# Editing a nanobody against an anti-sigma factor antagonist

The target is the anti-sigma factor antagonist from Armatimonadota bacterium.

Target sequence: MAEAWRVSRLQIEVKYQDNIPIIAASGECDLITSRKLKETIDNLIATGHCKIIFDFTNMTYIDSSGFRTLLDAKKKTSLKGGDIVLVSPSSPVERVYKLLHLDELIVRTDEVESAVQKLETLSCS

Starting nanobody, numbered sequentially rather than by an antibody scheme: EVQLQASGGGLVQPGGSLRLSCAASGIIMGLFRFSWYRQAPGKQREVVATIGAQGGTKYQDSVEGRFTISRDMAKNTVYLQMNSLKPEDTAVYFCNALDLLDLDDDYWGQGTQVTVSS

All structures and binding effects here are computed, with nothing measured at the bench.

## G52T/L101F

Q: The binder's G52, in CDR2, grazes target E104, while its L101, in CDR3, rests against target L71, K75 and L105. What does G52T/L101F do?

A: The variant is predicted to bind far worse, so the starting design remains the parent. No reliable pose emerges. Either larger side chain might crowd the interface.

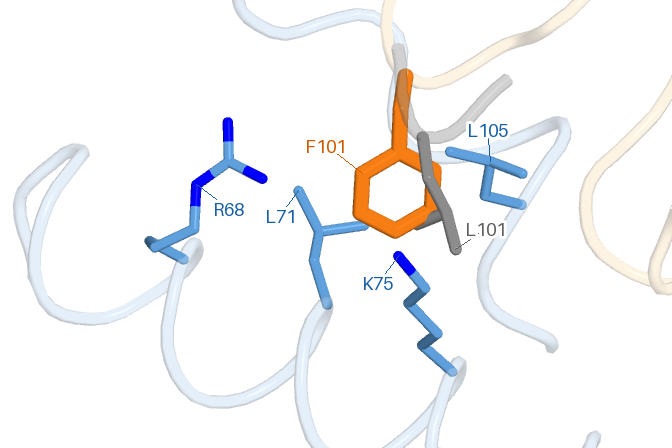
L101F near target R68, L71, K75 and L105, with the old side chain gray, the new one orange and target residues blue. These views use one predicted model apiece and draw its polar contacts as dashes; the text counts only contacts that most of the models share.

## L101I

Q: What if that same leucine, lying against target L71, K75 and L105, takes the single edit L101I?

A: Predicted binding is tighter, and this becomes the parent. I101 keeps those partners, adds target K74 and makes a backbone hydrogen bond to target R68. Branching closer to the backbone may fit this largely nonpolar patch better.

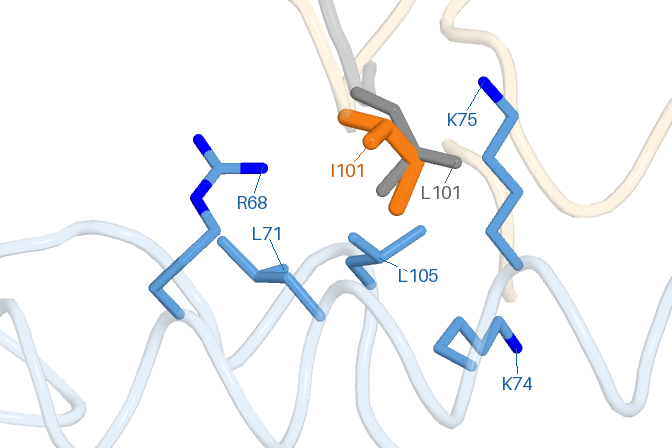
L101I beside target R68, L71, K74, K75 and L105.

## L100V

Q: Next door in CDR3, binder L100 touches target E104 and L105. How does L100V fare?

A: It is predicted to bind far more weakly and is dropped. The binder can no longer be placed with confidence. Valine is also hydrophobic, so leucine's extra reach or shape probably matters.

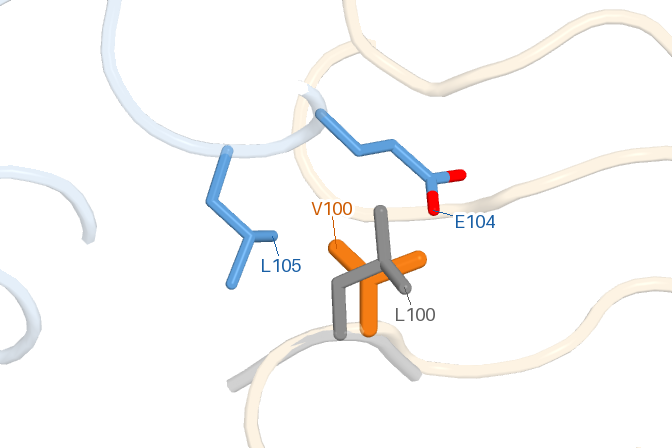
L100V with target E104 and L105.

## L31A

Q: Binder L31, in CDR1, leans on K74 and S78 of a target helix. What follows from L31A?

A: Much weaker binding is predicted, and the parent stays. A31 only brushes target L105, and binder I101 loses its packing against target L71 and L105. The leucine's bulk seems to help seat CDR3 as well as its own loop.

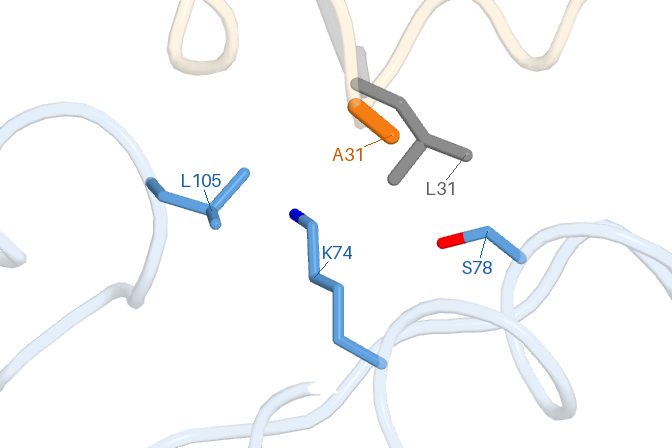
L31A with target K74, S78 and L105.

## G30N/F32V/Q54T

Q: In CDR1, G30 skims target K74 and L105, and F32 has no lasting target contact. In CDR2, Q54 hydrogen-bonds to the backbone of target D103, E104 and I106 and lies against E104, L105 and V107. What comes of G30N/F32V/Q54T?

A: The variant is predicted to bind better, and all three edits carry forward. N30 hydrogen-bonds to target S78, D83 and the G82 backbone, and through its own backbone to K74. T54 keeps the bond to target D103 and packs along E104 to V107. Binder T54 and A53 both pair backbone to backbone with target E104. V32 has no steady partner, and binder I101 loses target L105. The new hydrogen bonds plausibly help, but no single edit can be credited.

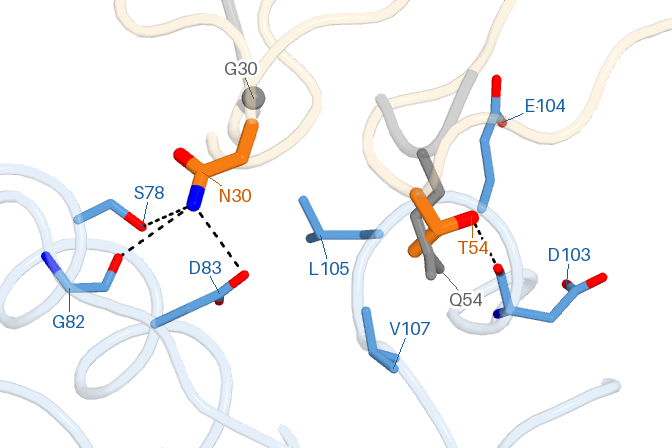
Q54T and G30N among target S78, G82, D83, D103, E104, L105 and V107.

## N30G/D105K

Q: Binder N30 bonds to target K74, S78, G82 and D83, whereas binder D105, in CDR3, has no steady target partner. What is the effect of N30G/D105K?

A: This pair is predicted to bind worse and is set aside. G30 retains only the backbone bond to target K74, and K105 finds no partner, though binder L31 gains target K75. Losing asparagine's side-chain bonds is the likeliest cause, but the charge reversal could contribute.

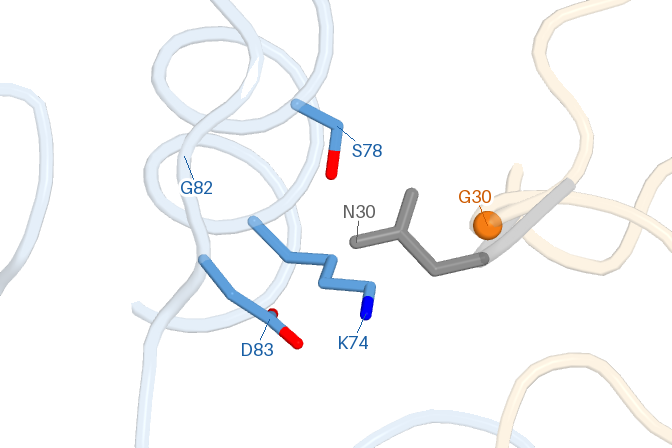
N30G with target K74, S78, G82 and D83.

## N30R/L31P

Q: N30R/L31P replaces the same hydrogen-bonding asparagine and the leucine resting on target K74 and S78. How does it compare with the parent?

A: Predicted binding is far worse, so the parent stands. Without a dependable pose, contacts cannot explain why. Proline may distort CDR1, or arginine may be too long for the site.

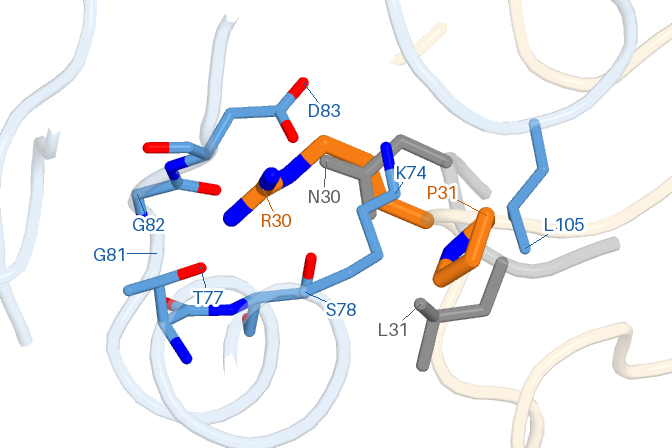
N30R/L31P laid onto the parent's pose, near target K74, S78, G82 and D83.

## N30D/L31V

Q: Binder N30 bonds to target D83 among others, and binder L31 covers target K74 and S78. What about N30D/L31V?

A: The variant is predicted to bind much more weakly and is discarded. D30 keeps bonds to target K74 and S78 and adds a salt bridge with K74, but sits near the negative D83. V31 touches only target K74, and binder T54 loses target I106. Repulsion and reduced packing probably outweigh the salt bridge.

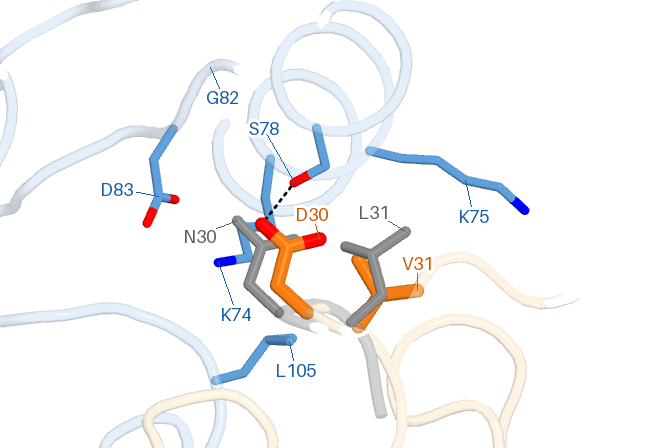
N30D/L31V beside target K74, S78, G82 and D83.

## T50D/L100V

Q: Binder T50, in CDR2, makes no regular target contact, and binder L100 meets target E104 and L105. What happens with T50D/L100V?

A: Far weaker binding is predicted, and neither edit is kept. D50 has no steady partner, and V100 reaches only target L105. Binder A53 and T54 lose their backbone pairing with target E104, and A53 leaves target L105. Binder K58 gains a salt bridge to target E104, and binder L31 reaches target K75, apparently without compensating. The earlier L100V result makes valine a likely contributor.

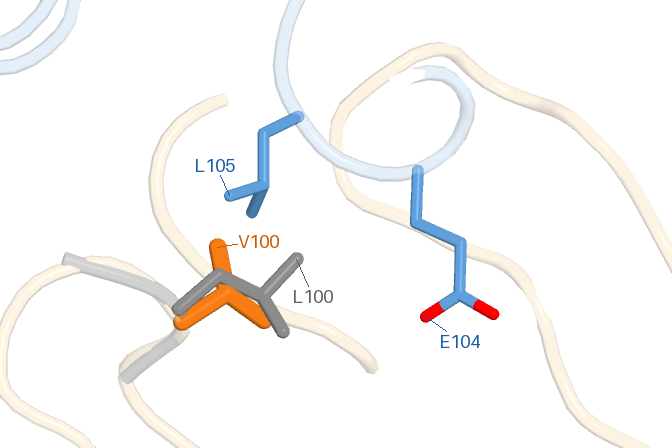
L100V next to target E104 and L105.

## N30K/L31V

Q: With binder N30 bonded to target K74, S78, G82 and D83, and binder L31 against K74 and S78, what does N30K/L31V bring?

A: It is predicted to bind worse, leaving the parent in place. K30 keeps the backbone bond to target K74 and lies against S78, D83 and L122, without asparagine's side-chain bonds. V31 again misses target S78. Either loss could be responsible.

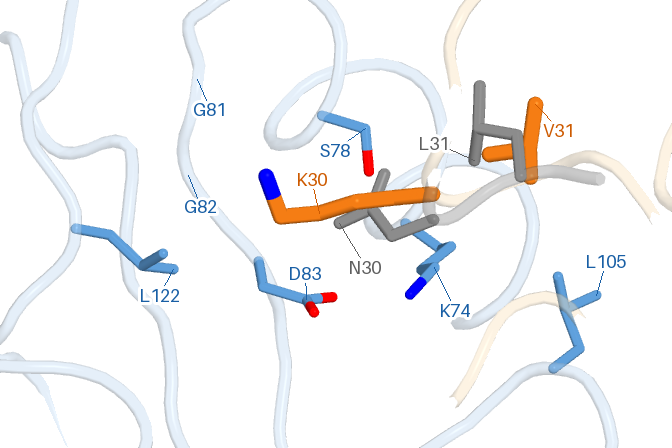
N30K/L31V with target K74, S78, D83 and L122.

## I28V/G52S

Q: Binder I28, in CDR1, contacts target S78 and L79, and binder G52 just reaches target E104. How does I28V/G52S turn out?

A: The variant is predicted to bind more tightly and becomes the parent. V28 touches only target S78, while S52 settles against target E104. Serine may fill a small gap, although the two edits are not tested separately.

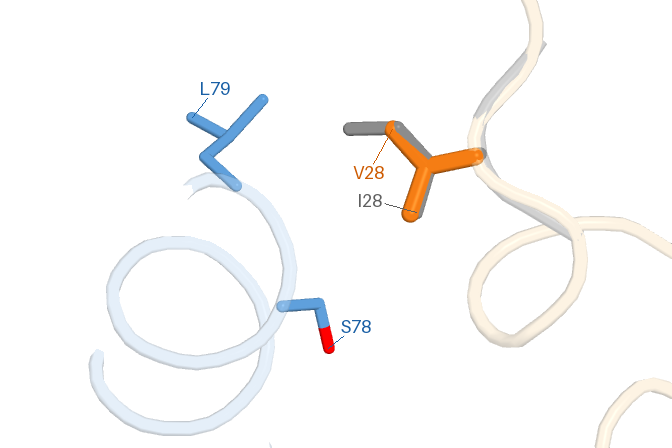
I28V with target S78 and L79.

## G56I/T57I

Q: Neither G56 nor T57, both in CDR2, touches the target consistently. What does G56I/T57I change?

A: Better binding is predicted, and both edits join the parent. I56 rests on target D103, I57 has no steady partner, and binder T54 gains a hydrogen bond to the target's E104 backbone. The pair may extend the interface and steady the loop.

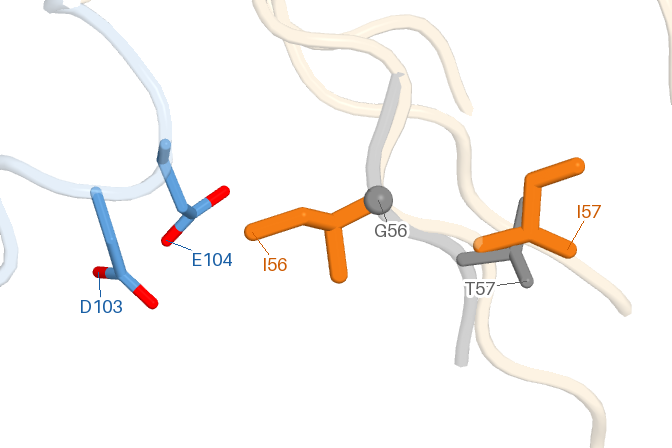
G56I/T57I near target D103 and E104.

## F34L/L103F

Q: The binder's F34, in CDR1, and L103, in CDR3, lack lasting target contacts. Where does F34L/L103F lead?

A: The variant is predicted to bind about as well as the parent, which is retained. Neither new residue engages the target, which probably explains the similar result.

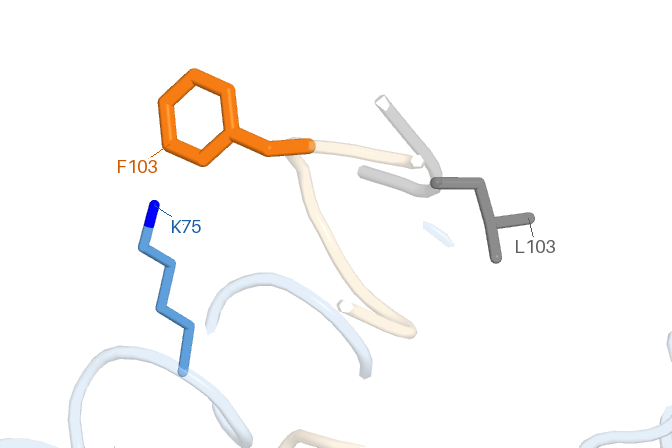
L103F near target K75, with the parent laid onto the variant's pose.

## L31Y/I101V

Q: Binder L31 now lies against target K74, K75 and S78, and binder I101 against target L71, K75 and L105. How does L31Y/I101V do?

A: It is predicted to bind more weakly and is not adopted. Both positions keep their partners, V101 makes a backbone bond to target R68, and binder D99 gains a salt bridge with target K75. These contacts do not explain the decline.

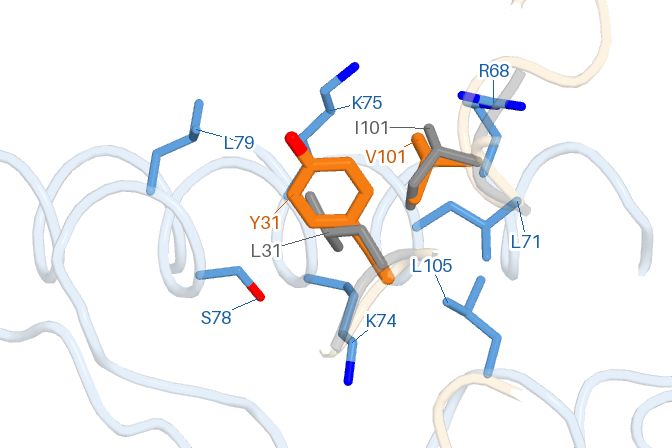
I101V and L31Y among target R68, L71, K74, K75, S78 and L105.

## F34L/D106N

Q: Like F34, the binder's D106, in CDR3, has no steady hold on the target. What results from F34L/D106N?

A: Predicted binding is essentially unchanged, and the parent stays. Neither replacement gains a lasting contact, suggesting that this CDR3 charge matters little to the interface.

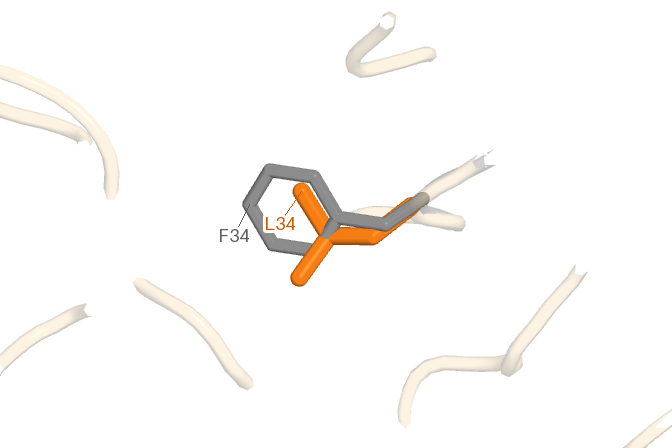
F34L, with no target residue close enough to be drawn.

## V28M/I101N

Q: Binder V28 touches target S78, and binder I101 sits against target L71, K75 and L105. What does V28M/I101N do?

A: The variant is predicted to bind far worse and is dropped. M28 reaches target S78 and L79, while N101 trades isoleucine's packing for a hydrogen bond to the target's L71 backbone. A polar amide probably suits this nonpolar patch poorly.

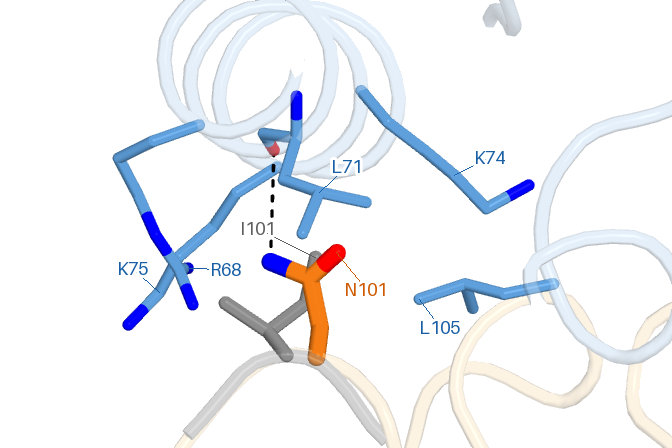
I101N with target R68, L71, K74, K75 and L105.

## L31M/A53P/T54E

Q: Binder L31 touches target K74, K75 and S78. Binder A53 and T54 pair with the target's E104 backbone and touch L105, with T54 also bonding to D103. How does L31M/A53P/T54E fare?

A: Much weaker binding is predicted, so the parent remains. M31 loses target K74. P53 still touches target L105 but loses the backbone bond, as might be expected without an amide hydrogen. E54 forms a salt bridge with target K74, but gives up threonine's side-chain bonds and approaches the like-charged target D83. Each edit could share the blame.

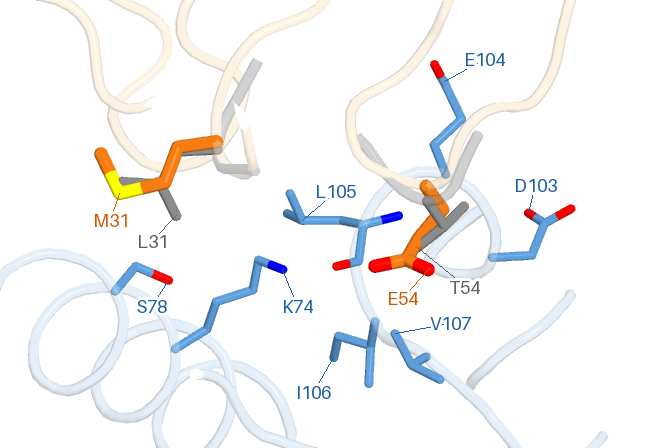
T54E and L31M near target K74, S78 and D103 through V107.

## V28D/S52P/T54D

Q: Binder V28 rests on target S78, binder S52 bonds to the target's E104 backbone, and binder T54 runs along target D103 to V107. What follows from V28D/S52P/T54D?

A: This variant is predicted to bind far more weakly and is not kept. No trustworthy pose is available to explain it. Proline removes a hydroxyl and may bend CDR2, while the added negative charge may be unwelcome near target D103 and E104.

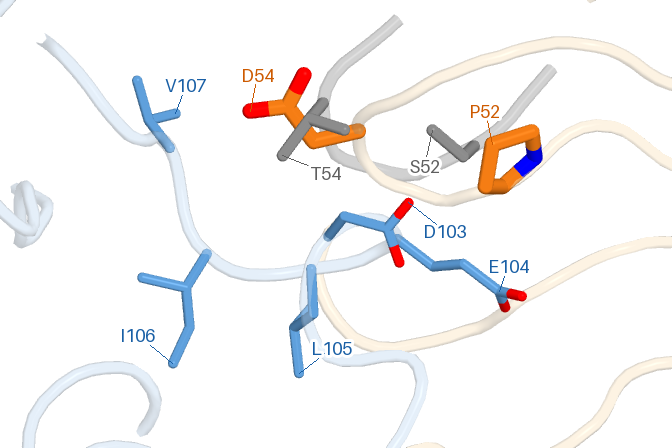
T54D and S52P with target D103 through V107.

## The final design

The best design is the parent formed by G56I/T57I. It carries I28V/G30N/F32V/G52S/Q54T/G56I/T57I/L101I and is predicted to bind far better than the start, with a confidently modelled interface.

Final sequence: EVQLQASGGGLVQPGGSLRLSCAASGIVMNLVRFSWYRQAPGKQREVVATISATGIIKYQDSVEGRFTISRDMAKNTVYLQMNSLKPEDTAVYFCNALDLIDLDDDYWGQGTQVTVSS

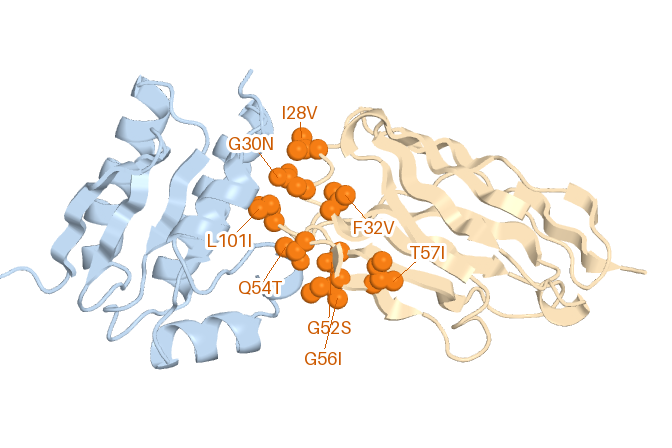
The final complex, with the target pale blue, the binder pale orange and side chains that differ from the start as orange spheres.

## What this target wants from a binder

Along the target helix from L71 to S78, the predictions favor aliphatic side chains of particular shapes: leucine at binder position 31 and isoleucine at 101, with valine sufficient at 28. At binder position 100 they prefer leucine to valine, against target E104 and L105. At 30 they favor asparagine, a neutral residue that hydrogen-bonds to both target S78 and D83.

Along target D103 to V107, the favored designs use small CDR2 residues, S52, A53 and T54, to hydrogen-bond with the target backbone. Binder I56 covers target D103, and binder R33, never edited, forms a salt bridge with target E104.

The predictions argue most directly against shrinking binder L31 or L100. Combined edits also caution against a polar residue at 101, acids at 30 or 54 near target D83, and proline at 31, 52 or 53, and they favor keeping close packing and backbone hydrogen bonds over trading them for a new salt bridge.